The target is a Tir chaperone family protein from Photorhabdus.

Target sequence: MLQEWLKKYQLELPVAGETLCIKNKQAPDVLLERFDENYLLAVKLGDYPGKVLQGVMLQLLQVNNPFSTLYPVRLTADVAGDLLLWLPLSTEATEDECDSAYHKLLDGHQALSPILNPPDDDITKPTEMMFV

Starting antibody Fv, numbered sequentially within VH and VL: VH: QVQLVQSGSELKKPGASVKVSCKASGYTFTDNPMNWVRQAPGQGLEWMGWISPKTGVPTYAQGFTGRFVFSLDTSVSTAYLQISSLKAEDTAVYYCARQDTNFEKSIFGALGLDVWGQGTTVTVSS VL: DIQMTQSPSTLSASVGDRVTITCRASQSVSSLLAWYQQKPGKAPKLLIYKASSLESGVPSRFSGSGSGTEFTLTISSLQPDDFATYYCQQGRFLTSTFGQGTKLEIK

Folding the sequences together gives this model.
């Protein structure tokens, strides 16, 4: 269950409105918060550069395709315009399901972060490693 | 120290225009959307909308989609509210307010307005 | 458009009282609600974000609760400095909405 999985990080279940930070050496911070009847697990990809070509935007939208290798991870922008990867966790999620969700977010972060910081002359080219 | 400093009070006639400035300091200006809030005399707070400093794209509340224009100058960390064709009912205090976007406080960043300017009184009278 | 309705519109209370202010949303805003305090002639001050999280520097006598459509702000023991107008604000959607305000007056 989620509570047992959180104990690995010396954390307890968040109360409503509380956001927890799961820190792991050499990995981006992953956030967990209660949202309605579920928990949300999320990682920030980085600052949106304010200008992205149409081809890159289509590639980013394809992350949300149910046949994506990152399924069921979702890609959205927050109010600041920063891109997030996230997924909901059931209150009934097993420790293995929590661990799998956590690592799937980290895999998505690693695969997609280069898209947000490409070389200027290559902003149109998708990262070749994104769908391997 | 995080601060928002607004331009001084304005006295205007109907039909004129006004441009209120809001200069930010003590943080990275592009990290946080800037909100505008109106308060007519003796009335409550009215959210007018916000502008993204990353994209320059404004979002306006219903009722503020016409004569009200949000803009930015990121080189001087300043947000602007321009009101054209001023009417007597535009008489109010106008606040700028920074959206808190600390990811560690909220995953989707829909936090409260954590820093406010001092307000700019705009008076429209014939 | 989300309507935010506060009750009561005006509340009279004495120092030391426990007071509760309610905010209702016309549709679920989850926990994405903030509370503000405003004194006459001053800018509003953020008290609570995400329904129940206390902003830094806000006294612990302030608390918030609720989720979905119904939210409360509670002051456990009123102090003289707490007589002000209080506003809720929903922040779930691309557009935001304030409640109409609750004026807390000295009895």
């Amino acid at each position: 269950m989620l509570q047992e999985w959180l104990k690995k990080y010396q954390l307890e279940l968040p109360v409503a409105g509380e956001t927890l930070c799961i820190k792991n050496k050499q990995a981006p911070d992953v956030l967990l918060e209660r949202f309605d009847e579920n928990y949300l697990l999320a990682v920030k990809l980085g600052d949106y550069p304010g200008k992205v070509l149409q081809g890159v935007m289509l590639q980013l939208l394809q992350v949300n395709n149910p046949f994506s290798t990152l399924y069921p991870v979702r890609l959205t922008a927050d109010v600041a315009g920063d891109l997030l990867l996230w997924l909901p966790l059931s209150t009934e999620a097993t420790e293995d399901e929590c661990d799998s969700a956590y690592h799937k977010l980290l895999d998505g972060h690693q695969a997609l972060s280069p898209i947000l910081n490409p070389p200027d002359d290559d902003i149109t080219k998708p990262t070749e490693m994104m769908f391997v | 120290q995080v601060q928002l400093v607004q331009s001084g009070s304005e006295l205007k006639k109907p039909g004129a225009s006004v441009k209120v400035s809001c200069k930010a300091s003590g943080y990275t200006f592009t990290d946080n959307p800037m909100n505008w809030v109106r308060q007519a005399p003796g009335q409550g707070l009215e959210w007018m909308g916000w502008i993204s400093p990353k994209t320059g794209v404004p979002t306006y509340a219903q009722g503020f989609t016409g004569r009200f224009v949000f803009s930015l100058d990121t080189s001087v960390s300043t947000a602007y509210l321009q009101i054209s064709s001023l009417k007597a009912e535009d008489t109010a205090v106008y606040y700028c307010a920074r959206q808190d976007t600390n990811f560690e406080k909220s995953i989707f960043g829909a936090l409260g307005l954590d820093v406010w300017g001092q307000g700019t009184t705009v008076t429209v009278s014939s | 458009d989300i309507q935010m309705t506060q009750s009561p519109s005006t509340l009279s209370a004495s120092v030391g009282d426990r007071v509760t202010i309610t905010c209702r949303a016309s549709q679920s805003v989850s926990s994405l609600l903030a509370w503000y305090q405003q004194k006459p002639g001053k800018a509003p001050k953020l008290l609570i974000y995400k329904a129940s999280s206390l902003e830094s520097g806000v006294p612990s006598r302030f608390s918030g609760s609720g989720s979905g459509t119904e939210f409360t702000l509670t002051i456990s023991s009123l102090q003289p400095d707490d007589f002000a107008t209080y506003y809720c604000q929903q922040g779930r959607f691309l557009t935001s909405t304030f409640g109409q305000g609750t004026k807390l007056e000295i009895k």

All structures and binding outcomes described here are computational predictions, and none has been measured.

## Variant 1

VH F103W + VH S106G + VL L32I gives stronger predicted binding than the starting design. In CDR-H3, the larger ring of VH W103 stays against target L31, V43 and K44, although it leaves A42 and L84 in this model. VH position 106 remains peripheral, while VL I32 in CDR-L1 gains a hydrophobic contact with target F35. The individual contributions are unresolved, and all three replacements enter the parent sequence.

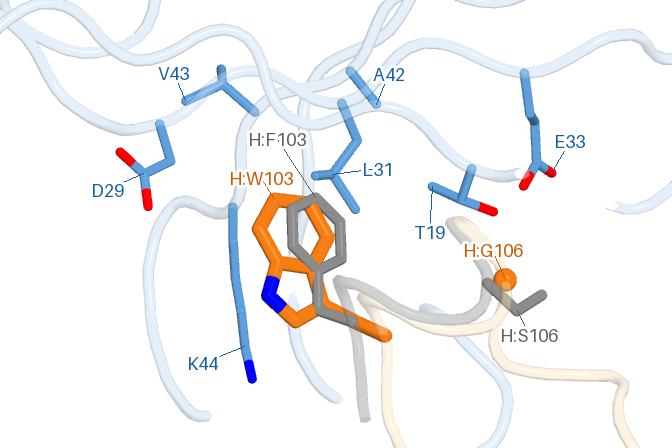
VH F103W and VH S106G near target T19, L31, E33, V43 and K44, with old side chains gray, new ones orange and target residues blue. Throughout, dashed lines are the polar contacts of just the one model drawn; the text follows the consensus of the predictions, so the two can differ.

## Variant 2

VL I32M + VL K50L is expected to reduce affinity. In CDR-L2, VL K50 forms a salt bridge with target E33 and hydrogen bonds with T19 and the G17 backbone; leucine, lacking the amine, retains only nonpolar contact with G17. VL M32 also loses target F35. Either loss could explain the result, and the parent sequence is kept.

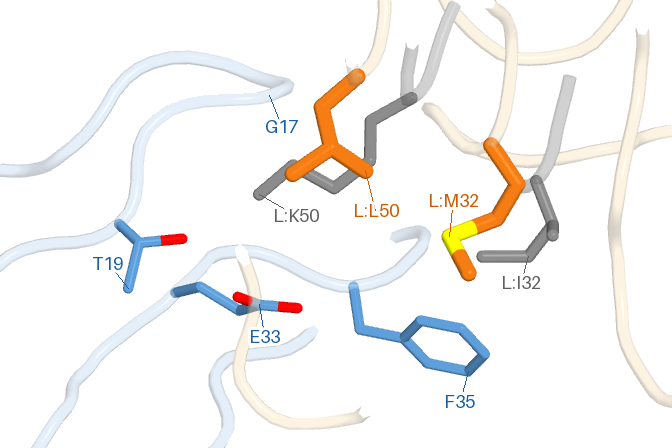
VL K50L and VL I32M with target G17, T19, E33 and F35.

## Variant 3

VL S31A + VL T95P is predicted to be beneficial. VL A31 rests against target A16, a small nonpolar pairing that serine does not make. VL position 95 has no consistent target contact either way, although proline might stiffen CDR-L3. The gain comes despite lost hydrogen bonds from VH F108 and VL K50 to the target backbone at V79 and G17, respectively. Both replacements are carried forward.

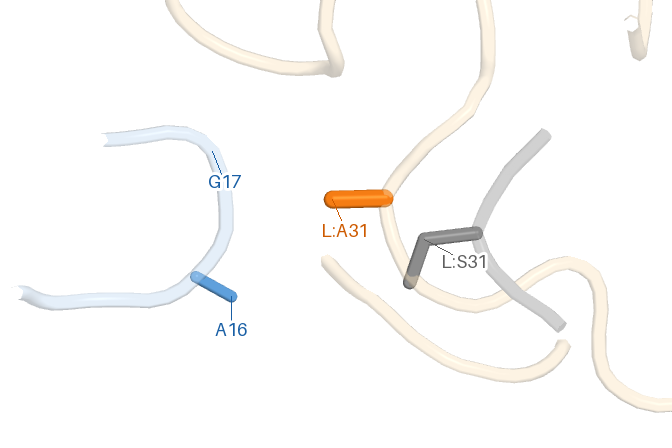
VL S31A beside target A16 and G17.

## Variant 4

VH D31V + VH K54T + VH W103H + VH G106Y ranks far lower than the parent sequence and is discarded. No reliable complex is modelled, so explanations rest on the parent's contacts. Threonine cannot reproduce the salt bridge from VH K54 to target D82, and histidine offers less nonpolar surface than VH W103 to target L31 and V43. VH D31 and VH G106 make only marginal contacts.

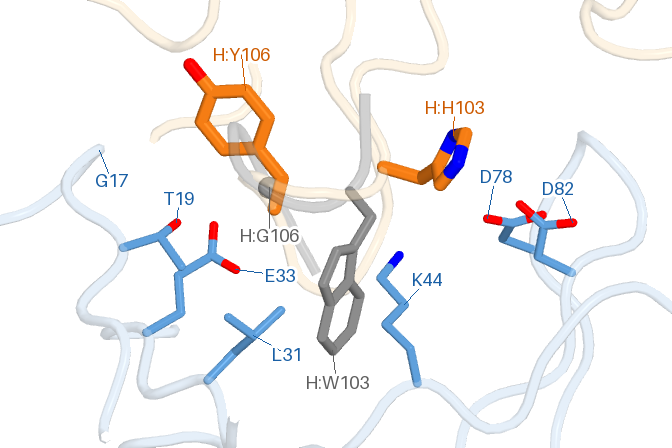
VH W103H and VH G106Y with target T19, L31, E33 and K44.

## Variant 5

Predicted binding is much weaker for VH K105V + VH F108K + VH G109S + VL S53G, which is dropped. Its binding mode is uncertain. VH F108 normally lies against target L40, L84 and W86, a hydrophobic patch likely to disfavor a charged lysine. VH K105 bonds to target T19 through its backbone, which valine could in principle preserve; the other two positions are peripheral.

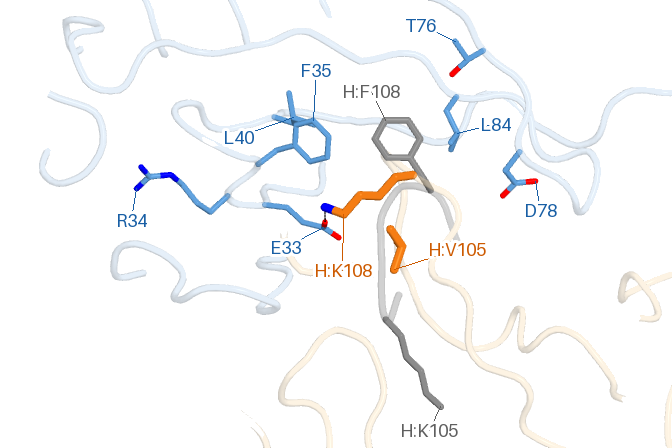
VH F108K and VH K105V with target E33, F35, L40 and L84.

## Variant 6

VH T101I + VH E104D + VH G106S + VL S30R strongly underperforms in silico and is not retained. The antibody cannot be placed with confidence. In the parent sequence, VH T101 meets target A80, and VL S30 contacts target F35 and hydrogen-bonds to the D36 backbone. Larger side chains may crowd these sites, but the cause is unresolved.

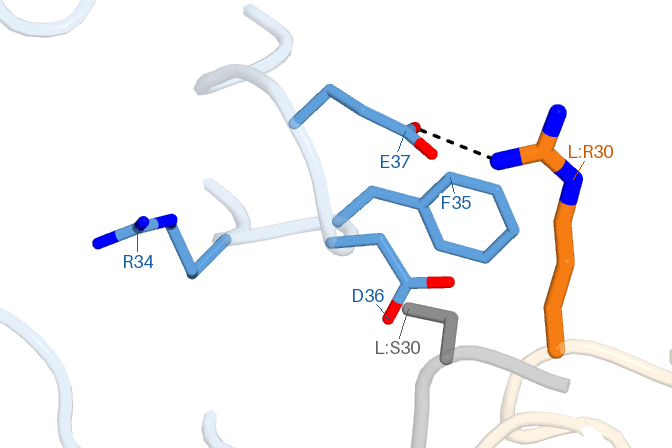
VL S30R near target R34, F35, D36 and E37.

## Variant 7

VH E104S + VL A31G + VL K50R + VL R92F is predicted to be highly deleterious, leaving the parent sequence unchanged. No dependable structure emerges. Phenylalanine cannot form the salt bridge between VL R92 in CDR-L3 and target D36, and glycine removes the VL A31 methyl that meets target A16. VL R50 keeps its charge but may fit differently between target T19 and E33.

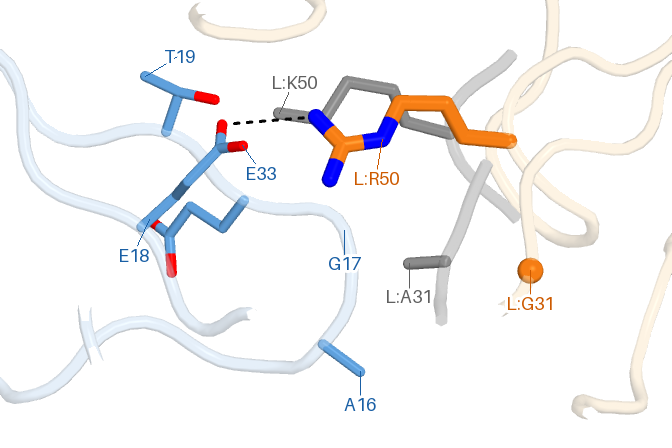
VL K50R and VL A31G with target A16, G17, T19 and E33.

## Variant 8

VH D31N + VH E104I + VH I107H + VL A31V ranks far lower and is set aside. VH H107 hydrogen-bonds to target E33 but gives up isoleucine's nonpolar contacts with L31, E33, L40 and A42, and the salt bridge from VL K50 to target E33 disappears. VH I104 reaches target C21 and L31, while VL V31 shifts from target A16 to G17. These new contacts apparently fail to offset the losses.

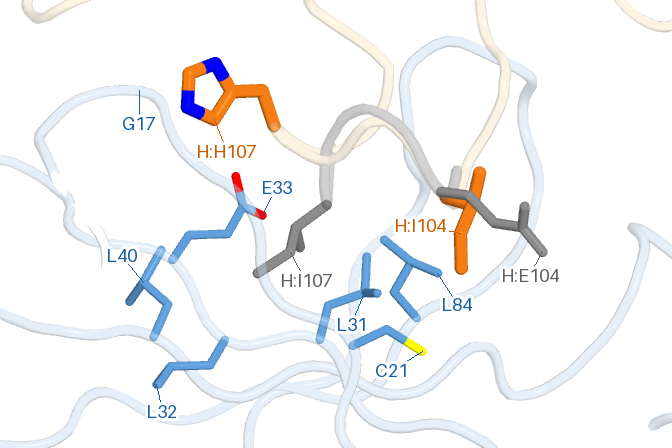
VH I107H and VH E104I with target C21, L31, E33 and L40.

## Variant 9

VH K54S + VH G106P + VH F108L + VL K50P is expected to reduce affinity sharply and is rejected. The model settles on no trustworthy orientation. The replacements remove the lysines that pair with target D82 and E33 and shrink the side chain covering target L40, L84 and W86. The prolines may also distort CDR-H3 and CDR-L2.

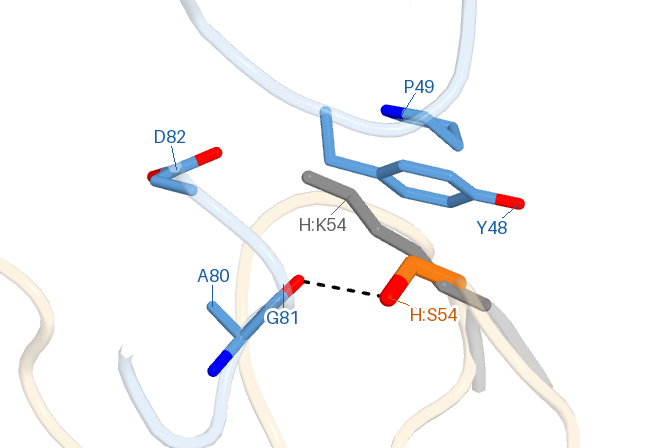
VH K54S near target Y48, A80, G81 and D82.

## Variant 10

VH S52V + VH A110L is predicted to be neutral, so the parent sequence stands. VH V52 in CDR-H2 only grazes target V79 and A80, and VH L110, like alanine, only grazes V79. Target V79 gains contact with VH W50 and a backbone hydrogen bond with VH F108, while VH K54 loses its hold on target A80. These changes may roughly cancel.

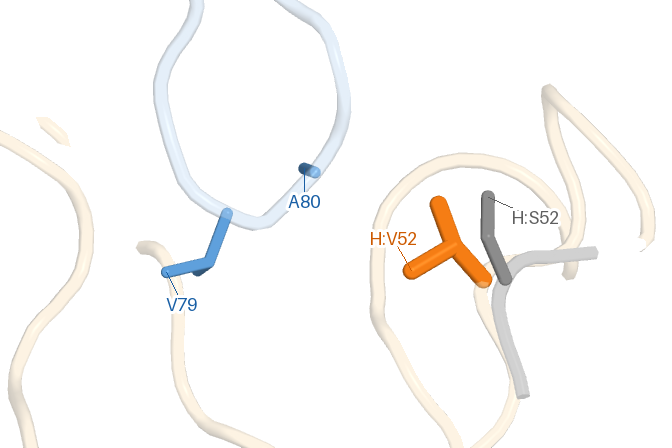
VH S52V beside target V79 and A80.

## Variant 11

VH P33W + VH F108M + VL K50D + VL S52T gives much weaker predicted binding and is not kept. The arrangement of the complex is unresolved. Aspartate at VL position 50 would face the like charge of target E33, and tryptophan may be too large where VH P33 meets target V79. Methionine also removes the VH F108 ring from its hydrophobic patch.

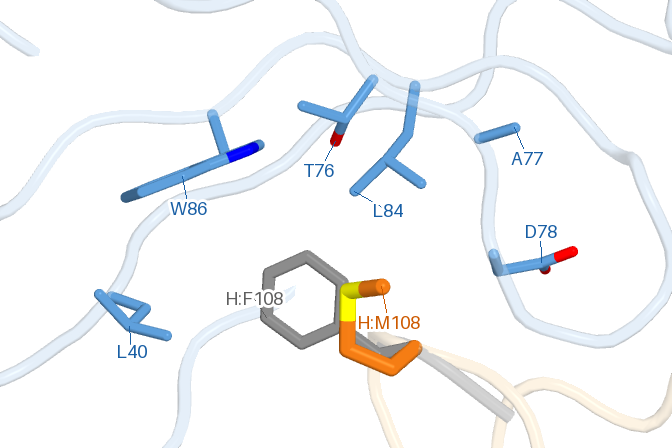
VH F108M near target L40, L84 and W86.

## Variant 12

VH I107L + VH F108H + VL I32L falls far below the parent sequence in silico and is discarded. VH L107 preserves isoleucine's contacts, and VL position 32 only brushes target F35 with either residue. VH H108, however, leaves target L40, L84 and W86 for F35. Loss of that hydrophobic packing is the likeliest cause, although it is not tested alone.

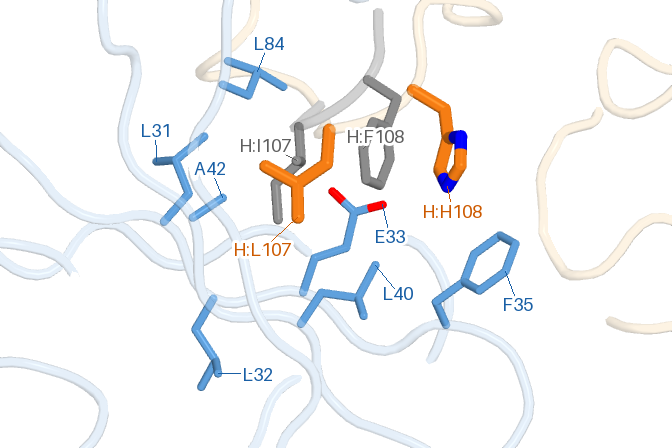
VH I107L and VH F108H with target L31, F35, L40, A42 and L84.

## Variant 13

VH G106S + VH A110I + VL S96A ranks lower and is not adopted. Contacts at the replaced positions stay marginal or absent and do not explain this. Elsewhere, VL K50 exchanges its salt bridge with target E33 for a hydrogen bond to the G17 backbone, and VH E104 approaches the like-charged target D29, suggesting an indirect electrostatic cost.

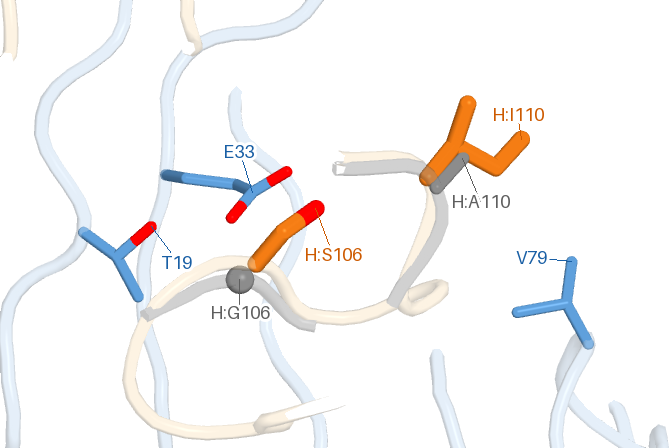
VH G106S and VH A110I with target T19, E33 and V79.

## Variant 14

VH E104I + VH F108M + VL S30R + VL I32F is predicted to be strongly deleterious and is dropped. VH M108 keeps target L40 and reaches F35 but loses L84 and W86. VL R30 pairs with target D36, while VL R92 loses both D36 and F35, so the salt bridge merely changes hands. New packing of VH I104 against target L31 and VL F32 against target F35 appears insufficient to compensate.

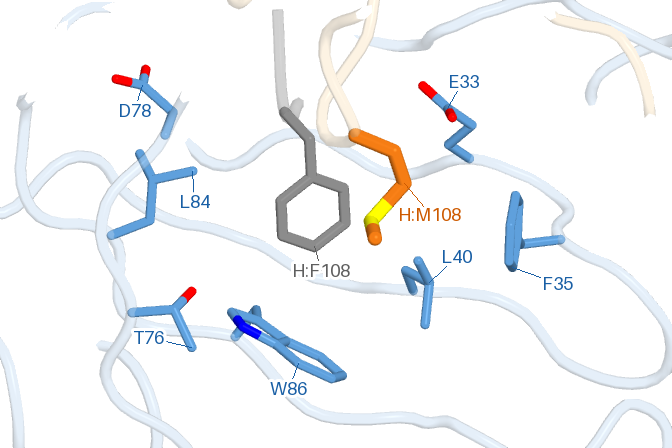
VH F108M with target F35, L40, L84 and W86.

## Variant 15

With VH E104K + VL R92S, predicted binding is much weaker, and the parent sequence remains. VH K104 contacts target L31 and forms a salt bridge with D29, but also approaches the positive K23. VL S92 loses arginine's contacts with target F35 and D36, and VL A31 leaves target A16. The weakened VL contacts and the repulsion plausibly outweigh the new charge pair.

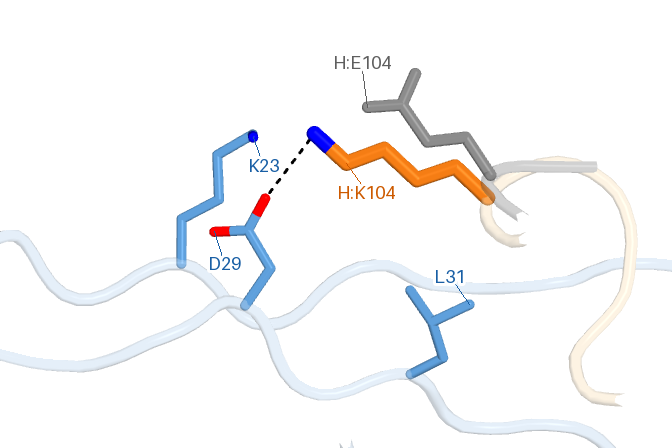
VH E104K with target K23, D29 and L31.

## Variant 16

VH I107M + VH F108T + VH A110P + VL R92W ranks far lower and is rejected. No credible binding geometry is obtained. Threonine is probably too small and polar to replace VH F108 against target L40, L84 and W86, and tryptophan cannot reproduce the charge pairing of VL R92 with target D36. Methionine and proline may further reshape CDR-H3.

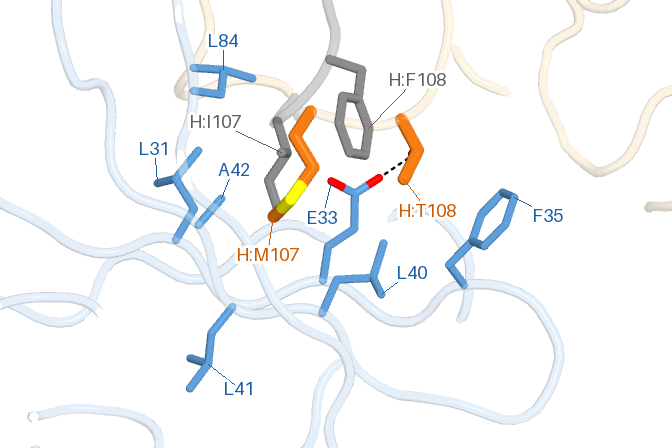
VH I107M and VH F108T with target L31, L40, A42 and L84.

## Variant 17

VH S52V + VH E104G + VH A110L + VL G91L is expected to enhance affinity, and all four replacements are adopted. VH V52 and VH L110 now sit against target A80 and V79, respectively, joined by VH P33 and VH W50, although VH K54 leaves target A80 and VH W103 leaves target L84. Because the valine and leucine pair is neutral in variant 10, the gain seems to require VH G104, VL L91 or both. Glycine removes a negative charge near target D29 and may relax CDR-H3; VL L91 has no consistent target contact and could act indirectly.

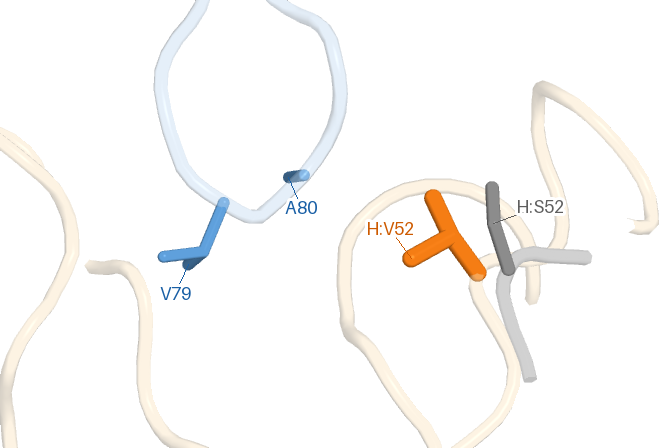
VH S52V next to target V79 and A80.

## Final design and target preferences

Variant 17 is the best design overall, with a confidently modelled interface and much stronger predicted binding than the starting design. It combines the replacements of variants 1, 3 and 17.

Final sequence: VH: QVQLVQSGSELKKPGASVKVSCKASGYTFTDNPMNWVRQAPGQGLEWMGWIVPKTGVPTYAQGFTGRFVFSLDTSVSTAYLQISSLKAEDTAVYYCARQDTNWGKGIFGLLGLDVWGQGTTVTVSS VL: DIQMTQSPSTLSASVGDRVTITCRASQSVSAILAWYQQKPGKAPKLLIYKASSLESGVPSRFSGSGSGTEFTLTISSLQPDDFATYYCQQLRFLPSTFGQGTKLEIK

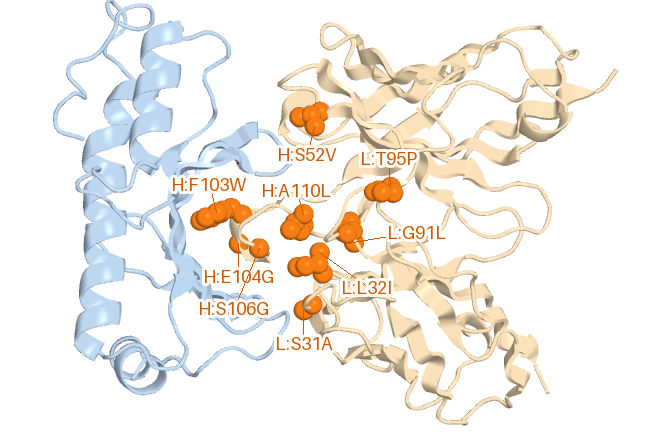
The whole final complex, with the target pale blue, the binder pale orange and side chains that differ from the start as orange spheres.

The predictions favor large hydrophobic CDR-H3 side chains on the target's strands: VH W103 against target L31, A42, V43 and K44; VH I107 against target L31, L40 and A42; and VH F108 against target L40, L84 and W86. Nonpolar groups at VH positions 33, 50, 52 and 110 surround the target's V79–A80 loop, while VL A31 and VL I32 meet target A16 and F35. Positive residues match the acidic sites: VH K54 with target D82, VL K50 with target E33, and VL R92 with target D36. Glycine is favored at VH positions 104 and 106, where direct contact is slight.

The predictions argue against polar residues at VH position 107, smaller, more flexible or polar substitutes for VH F108, and removal of those salt bridges. Because every variant combines replacements, these preferences are inferred from recurring patterns rather than isolated effects.